Mutations at the interface of a nanobody and a Staphylococcus metal-dependent transcriptional regulator

The binder, a 121-residue nanobody, covered a surface of helices, strands and loops on a metal-dependent transcriptional regulator from Staphylococcus. This surface combined an acidic loop, several lysines and a scattering of nonpolar side chains. All structures and binding outcomes were computed, and none was measured.

Target sequence: MITDAQKKYLKIIFQLGGDIELVSNKMLSKKLGAAPPSISQMLDRLTEAGFVKSEHYRGVMLTKKGLTYTIEMTNNHEIIKAFFIKVLKVLLQSKKI

Starting binder: QVQLVESGGALVQPGGSLRLSCAASGFTSSLNPMKWYRQAPGKEREWVAGIGLRVPRTSYEDSVEGRFTISRDDARNTVYLQMNSLKPEDTAVYYCAATEYYDDDDFKDYWGQGTQVTVSS

Predicted starting complex, target first:
Amino acid sequence: MITDAQKKYLKIIFQLGGDIELVSNKMLSKKLGAAPPSISQMLDRLTEAGFVKSEHYRGVMLTKKGLTYTIEMTNNHEIIKAFFIKVLKVLLQSKKI
Amino acid sequence: QVQLVESGGALVQPGGSLRLSCAASGFTSSLNPMKWYRQAPGKEREWVAGIGLRVPRTSYEDSVEGRFTISRDDARNTVYLQMNSLKPEDTAVYYCAATEYYDDDDFKDYWGQGTQVTVSS
């Protein structure tokens, strides 16, 4: 089960561009106002759960699991649904059912 | 086999423009997070810009924001970096990188060979 604290970290990692590039502990400390040991401890938990992957001395980035969960949690359903509807429309039009 | 091929690097005058391209092939998915980095002589490689997966999101290093634009052509599996108002400090080898999610909880970055951009008066 994901805690509210873990959910908050995933949202902040996503807001800082963690679906594109590494987010450093420094960036997270700034945004969250949390001490470095607390940041490192939470990132270890998120890594163990498979939501992020760390790169030596550079920070963390969202995994596929972490990104999917964060998008669903933040209610980006409308964007995902619109994408799927577009794909379905293209497929139906090309088949001329 | 994953491949990233950059092109478009050239010699330009300050204030000029260039468009870099990065053609991607061999990935298991059609869209992956893609990024541009650059490395100037005697400096460490630094991140420049990136474009996200699914709901396209873009992000830029502060020194290039407003001057550079990253974009993607999904049909060609190609990412572009439009560079305007070029300055001598933009001189570097520009590298394309892509993140492949090969597992739900893991990923790997792939790198191109680089393309030289030189901005000189």

Numbering runs sequentially along each chain rather than by an antibody scheme. At the start, binder Lys35, Tyr37 and Trp47 surrounded target Glu21, and binder Arg57 paired with target Asp19. Of the three binding loops (CDR1 to CDR3), the third lay across target Lys53 and the stretch from Met61 to Lys65.

Step 1. The mutation was isoleucine in place of Arg54, a CDR2 residue with no consistent target contact. The binder bearing it was predicted to outperform the starting design and became the best design so far. Ile54 rested against target Ile71, suggesting that a nonpolar side chain suited this helical patch better than a flexible, charged one.

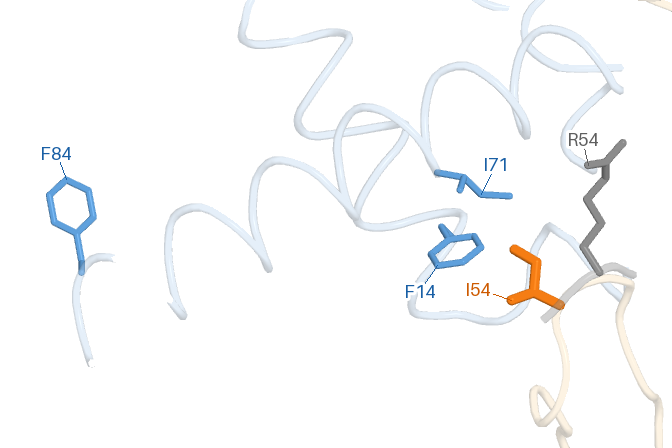
Isoleucine (orange) in place of Arg54 (gray), with target Phe14, Ile71 and Phe84 in blue. Here and below, any dashes link polar atoms that lie close in one sampled model; the text follows the consensus of the predictions, so the two can differ.

Step 2. Leucine in place of Lys35 was paired with tyrosine in place of Asp106. Lys35 had formed a salt bridge with target Glu21 and a hydrogen bond to the target's Ile20 backbone, while Asp106 had bridged to target Lys53. The pair was expected to weaken the complex greatly and was dropped. No reliable pose emerged, although neither replacement could have supplied the charge for its predecessor's salt bridge.

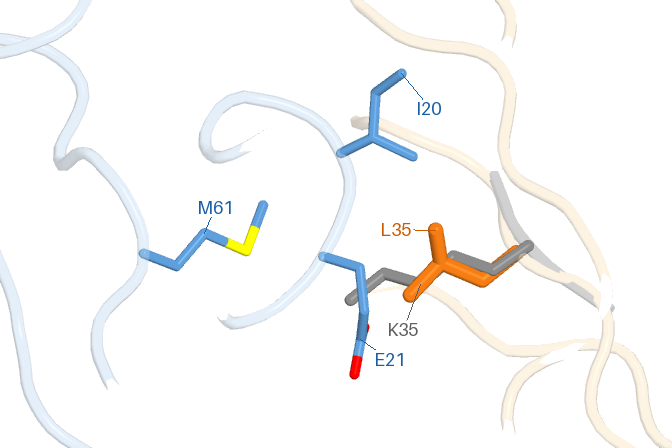
Leucine in place of Lys35, overlaid on the earlier pose, with target Ile20, Glu21 and Met61.

Step 3. This step put leucine in place of Ile51, which had grazed target Ile20, and isoleucine in place of Tyr101, which had lain against target Thr63 and Lys64 and hydrogen-bonded to the Leu62 backbone. The result, a looser binder by prediction, was set aside. Leu51 still grazed its partner, but Ile101 scarcely reached target Lys64. Elsewhere, packing around target Ile20 grew while other contacts lapsed, including that of binder Ile54. Losing the tyrosine's ring and hydroxyl plausibly contributed.

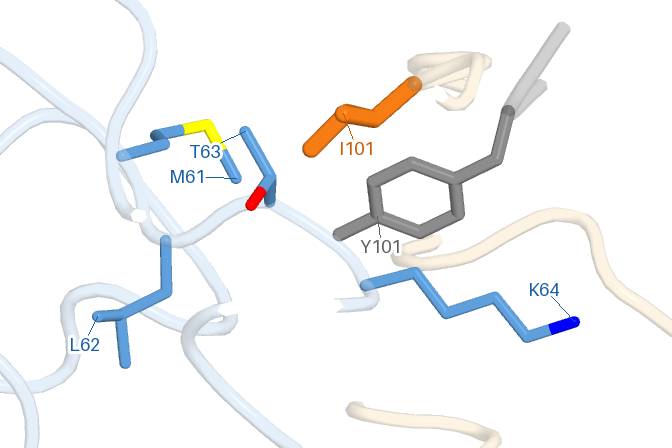
Isoleucine in place of Tyr101, with target Met61, Leu62, Thr63 and Lys64.

Step 4. Leucine in place of Thr58 accompanied histidine in place of Asp104. Thr58 had skimmed target Ile20, and the Asp104 backbone had hydrogen-bonded to target Thr63, Lys64 and Lys65. The combination was computed to be unfavorable for binding and was not kept. Those contacts all persisted, and binder Leu31 gained one with target Val90, so the contacts did not explain the decline.

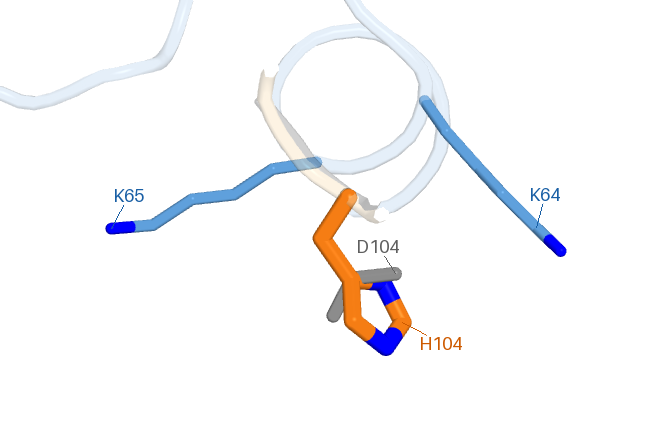
Histidine in place of Asp104, with target Lys64 and Lys65.

Step 5. CDR2 received methionine in place of Ile54, which had touched target Ile71, and leucine in place of Ser59, which had only brushed target Ile20. Predicted binding improved, and both mutations were carried forward. Met54 met target Leu67 and Phe83, and Leu59 covered target Gly17 and Ile20. Binder Pro33 and Arg57 also settled against target Ile20, and binder Val55 against target Ile79, although binder Lys35 lost its hydrogen bond. Broader nonpolar burial probably helped, but neither mutation was tested alone.

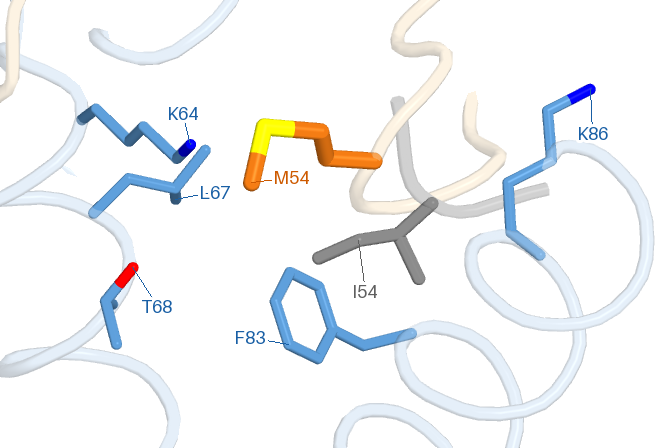
Methionine in place of Ile54, with target Lys64, Leu67, Thr68, Phe83 and Lys86.

Step 6. Glutamate in place of Asp104 came with asparagine in place of Phe107. Asp104 had held target Thr63 to Lys65 through its backbone, and Phe107 had nestled among target Lys53, Met61 and Thr63. This binder was predicted to underperform the best design so far by a wide margin and was discarded. Glu104 gained a salt bridge to target Lys64 but kept a backbone bond only to Lys65. Asn107 hydrogen-bonded to target Lys53 and Leu62 without the ring's packing. The new polar contacts apparently could not offset the losses.

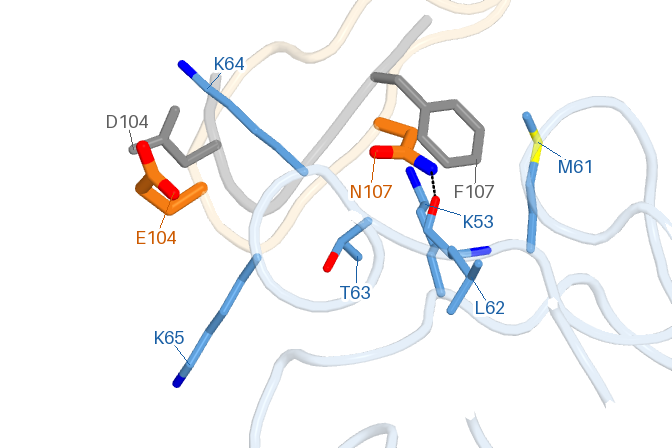
Glutamate in place of Asp104 and asparagine in place of Phe107, with target Lys53 and Met61 through Lys65.

Step 7. CDR1 received glutamine in place of Ser30 and isoleucine in place of Leu31, neither of which had maintained contact with the target. The pair was expected to strengthen the complex, and this variant became the best design so far. The new residues made no lasting contact either, leaving the gain unexplained, though an effect on loop shape was possible.

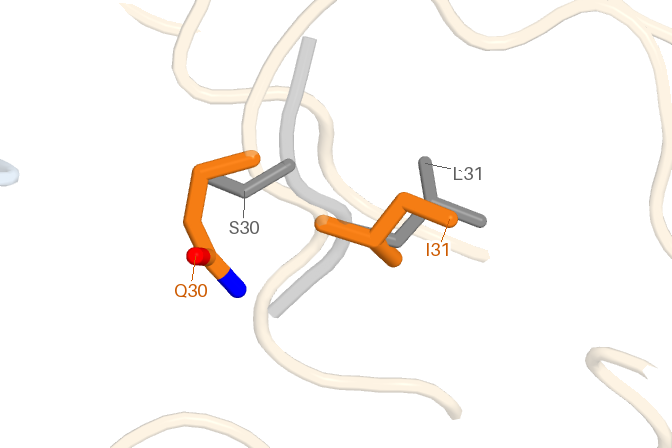
Glutamine in place of Ser30 and isoleucine in place of Leu31, with no target residue near enough to draw.

Step 8. This step combined arginine in place of Asn32, which had grazed target Asp19 and Leu67, with serine in place of Phe107, which had lain on target Lys53, Met61 and Thr63. The resulting binder was modelled as far looser and was dropped. Neither new residue held the target, and the pose shifted. Binder Asp103 gained a salt bridge to target Lys64, but binder Pro33, Tyr101 and Asp104 lost contacts. Removing the ring may have unseated CDR3, though the arginine could also have contributed.

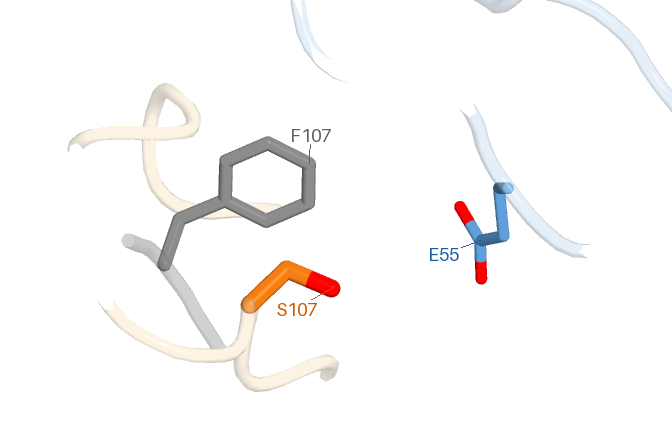
Serine in place of Phe107, with target Glu55.

Step 9. Arginine in place of Asn32 was next paired with serine in place of Asp104. Asn32 had lightly touched target Asp19 and Leu67, and Asp104 had shared backbone hydrogen bonds with target Lys64 and Lys65. The pair was computed to be strongly unfavorable and was not retained. Arg32 again found no steady partner, while Ser104 kept the backbone bonds and added one to target Thr63. Other contacts also appeared, so the interface offered little explanation. Asn32 may have supported the shape of CDR1.

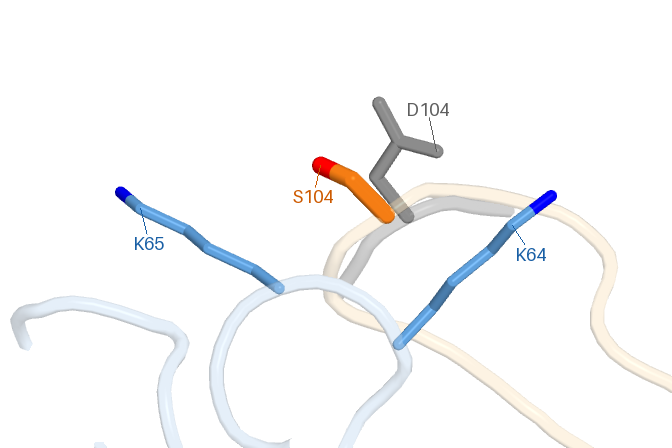
Serine in place of Asp104, with target Lys64 and Lys65.

Step 10. Serine went in place of both Gly52, which had skimmed target Ile20, and Asp106, the salt-bridge partner of target Lys53. Predicted binding was severely impaired, and neither mutation was kept. Ser52 pressed against target Ile20, which binder Arg57 left for target Asp19, while Ser106 made no lasting contact. Binder Val55 also lost target Phe14. The missing charge pair, crowding in CDR2, or both could have been responsible.

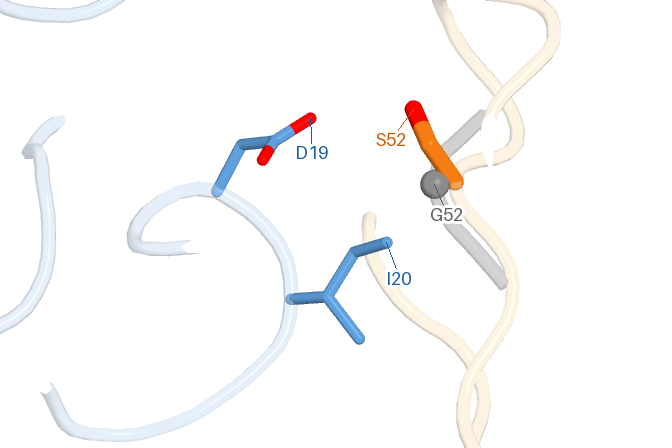
Serine in place of Gly52, with target Asp19 and Ile20.

Step 11. Asparagine in place of Arg57 accompanied isoleucine in place of Asp106. Arg57 had bridged to target Asp19, lain against Phe14 and Ile20, and hydrogen-bonded to the Phe14 backbone; binder Asp106 had paired with target Lys53. The binder bearing both was predicted to fall far short of the best design so far and was discarded. It could not be placed reliably on the target, perhaps because salt bridges had been removed from two loops at once.

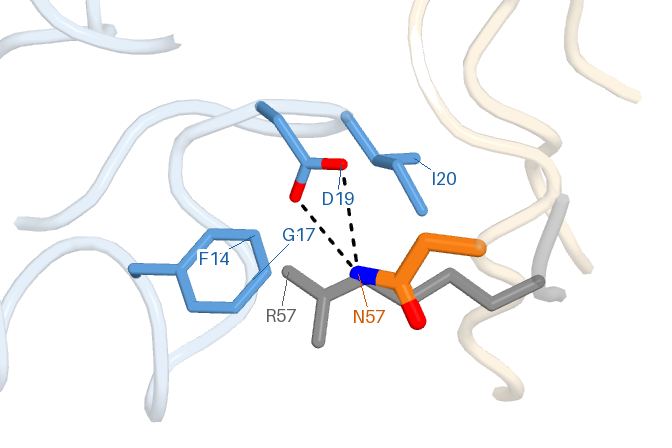
Asparagine in place of Arg57, with target Phe14, Gly17, Asp19 and Ile20.

Step 12. The sole mutation was tyrosine in place of Asp105, which had rested on target Gly50. It was expected to weaken the complex and was not adopted. Tyr105 retained that contact and also reached target Lys65. A small, negative side chain may have suited this lysine-rich region better than a bulky ring, despite the ring's added packing.

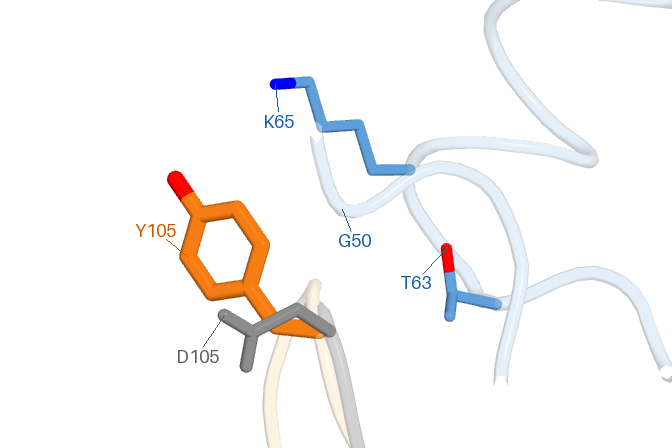
Tyrosine in place of Asp105, with target Gly50, Thr63 and Lys65.

Step 13. This step put isoleucine in place of Asn32, which had brushed target Asp19 and Leu67, and glutamine in place of Asp104, the backbone partner of target Lys64 and Lys65. The result was a much looser binder by prediction and was set aside. Gln104 preserved the backbone bonds, Ile32 had no steady contact, and neighboring Pro33 lost target Met61. This fitted a structural role for Asn32 without establishing one.

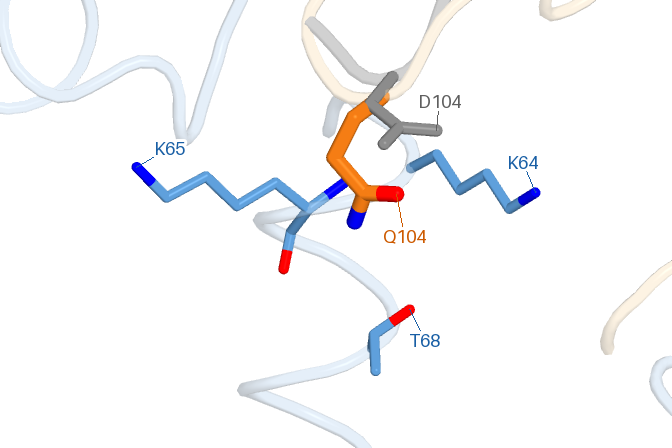
Glutamine in place of Asp104, with target Lys64, Lys65 and Thr68.

Step 14. Methionine in place of Pro33 came with leucine in place of Gly52. Pro33 had sat against target Ile20 and Met61, and Gly52 had just reached target Ile20. The combination was computed to be highly unfavorable for binding and was dropped. No dependable pose was available to explain why. The larger side chains may not have fitted, or the loops may have relied on the unusual backbone preferences of proline and glycine.

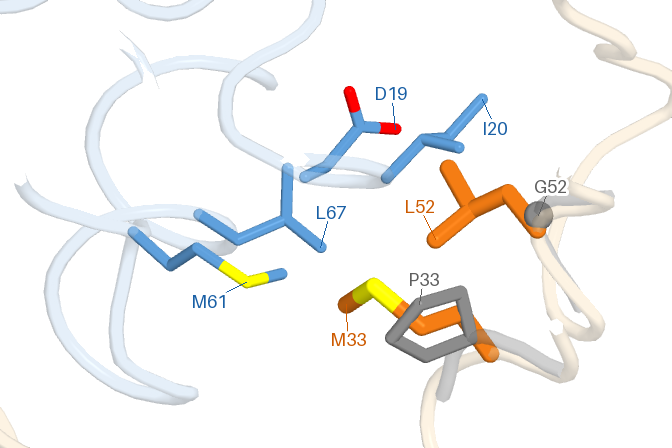
Methionine in place of Pro33 and leucine in place of Gly52, overlaid on the earlier pose, with target Asp19, Ile20, Met61 and Leu67.

Step 15. Histidine went in place of Asn32, at the edge of target Asp19 and Leu67, and leucine in place of Phe107, which had spanned target Lys53, Met61 and Thr63. Modelled binding was greatly impaired, and the variant was not kept. His32 found no stable partner, Leu107 touched only target Lys53, and binder Asp104 lost its backbone bonds. Leucine may have been too small to stand in for the ring, but its effect could not be separated from that of losing Asn32.

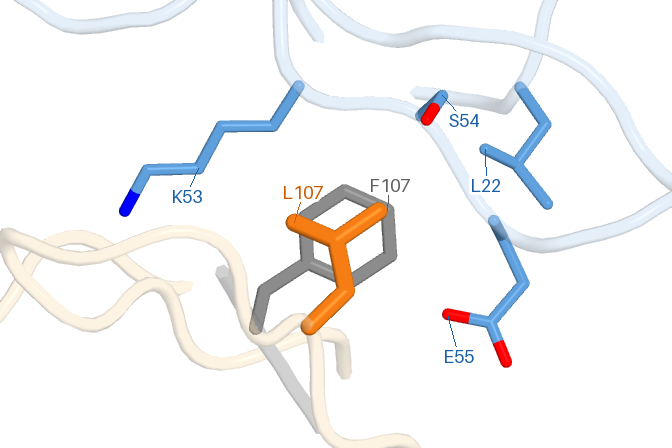
Leucine in place of Phe107, with target Leu22, Lys53, Ser54 and Glu55.

Step 16. Serine returned in place of Leu59, which had covered target Ile20, alongside leucine in place of Tyr101, which had engaged target Leu62, Thr63 and Lys64. This binder was predicted to underperform the best design so far by a large margin and was discarded. Ser59 only grazed target Ile20, and Leu101 made no persistent contact. Binder Asp104 lost its backbone bonds and Asp106 its packing, suggesting that the tyrosine had helped to seat CDR3.

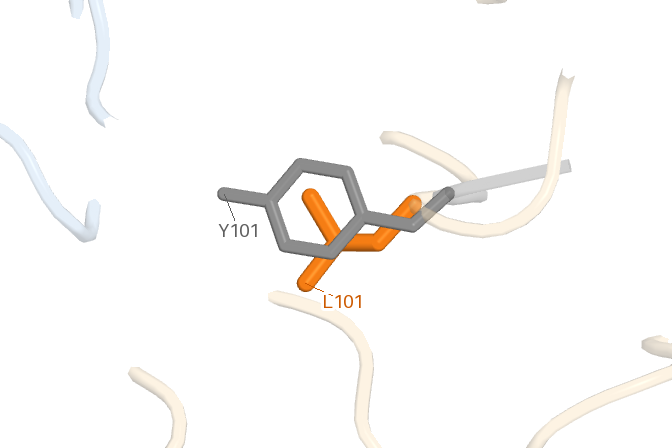
Leucine in place of Tyr101, with no target residue near enough to draw.

Step 17. Asparagine went in place of both Asp103, which had skimmed target Lys64, and Asp104, whose backbone had bonded to target Lys64 and Lys65. The pair was expected to leave the strength of the complex about unchanged, and the best design so far stood. Those contacts survived, and the Asn104 backbone added a bond to target Thr63. Negative charge therefore appeared dispensable at these two positions when side-chain shape was conserved.

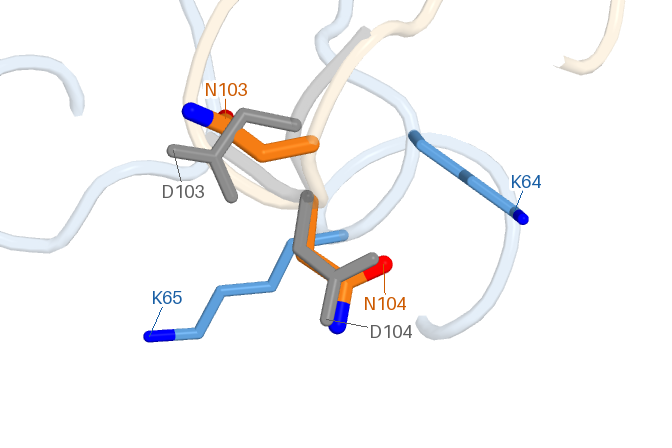
Asparagine in place of both Asp103 and Asp104, with target Lys64 and Lys65.

The best design overall came from step 7 and carried Gln30, Ile31, Met54 and Leu59. Its predicted binding was far better than that of the starting design, and its interface was modelled with confidence.

Final binder: QVQLVESGGALVQPGGSLRLSCAASGFTSQINPMKWYRQAPGKEREWVAGIGLMVPRTLYEDSVEGRFTISRDDARNTVYLQMNSLKPEDTAVYYCAATEYYDDDDFKDYWGQGTQVTVSS

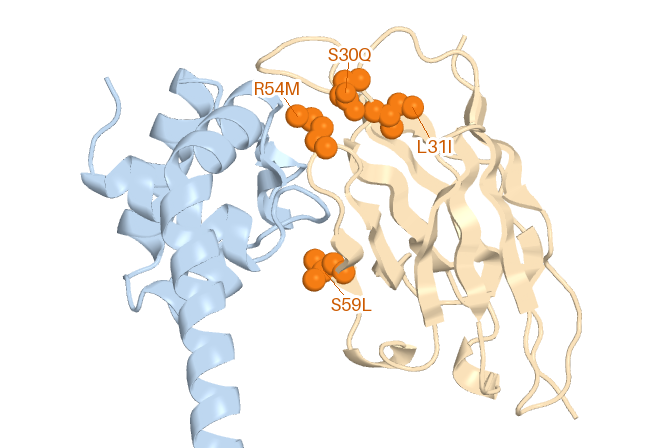
The final complex, with the target in pale blue, the binder in pale orange and side chains that differ from the start as orange spheres.

Taken together, the predictions favored a binder that matched the target's charges and covered the nonpolar surface between them. Binder Lys35 and Arg57 supplied positive charges for target Glu21 and Asp19, supported at Glu21 by binder Tyr37 and Trp47, and binder Asp106 supplied a negative charge for target Lys53. Aromatic side chains at binder positions 101 and 107 covered target Met61 to Lys64, while binder position 104 bonded through its backbone and appeared to accept asparagine as well as aspartate. In CDR2, the predictions favored a nonpolar residue at position 54, facing target Leu67 or Ile71, with leucine at position 59 over target Ile20. Binder Gln30 and Ile31 were favored as a pair, for no evident structural reason.

The predictions disfavored variants that removed the salt bridges, exchanged either CDR3 ring at 101 or 107 for a smaller side chain, or replaced binder Asn32, Pro33 or Gly52. Those mutations all came in pairs, so their individual costs remained uncertain. Tyrosine in place of Asp105 was disfavored on its own, indicating that an added contact did not necessarily improve predicted binding.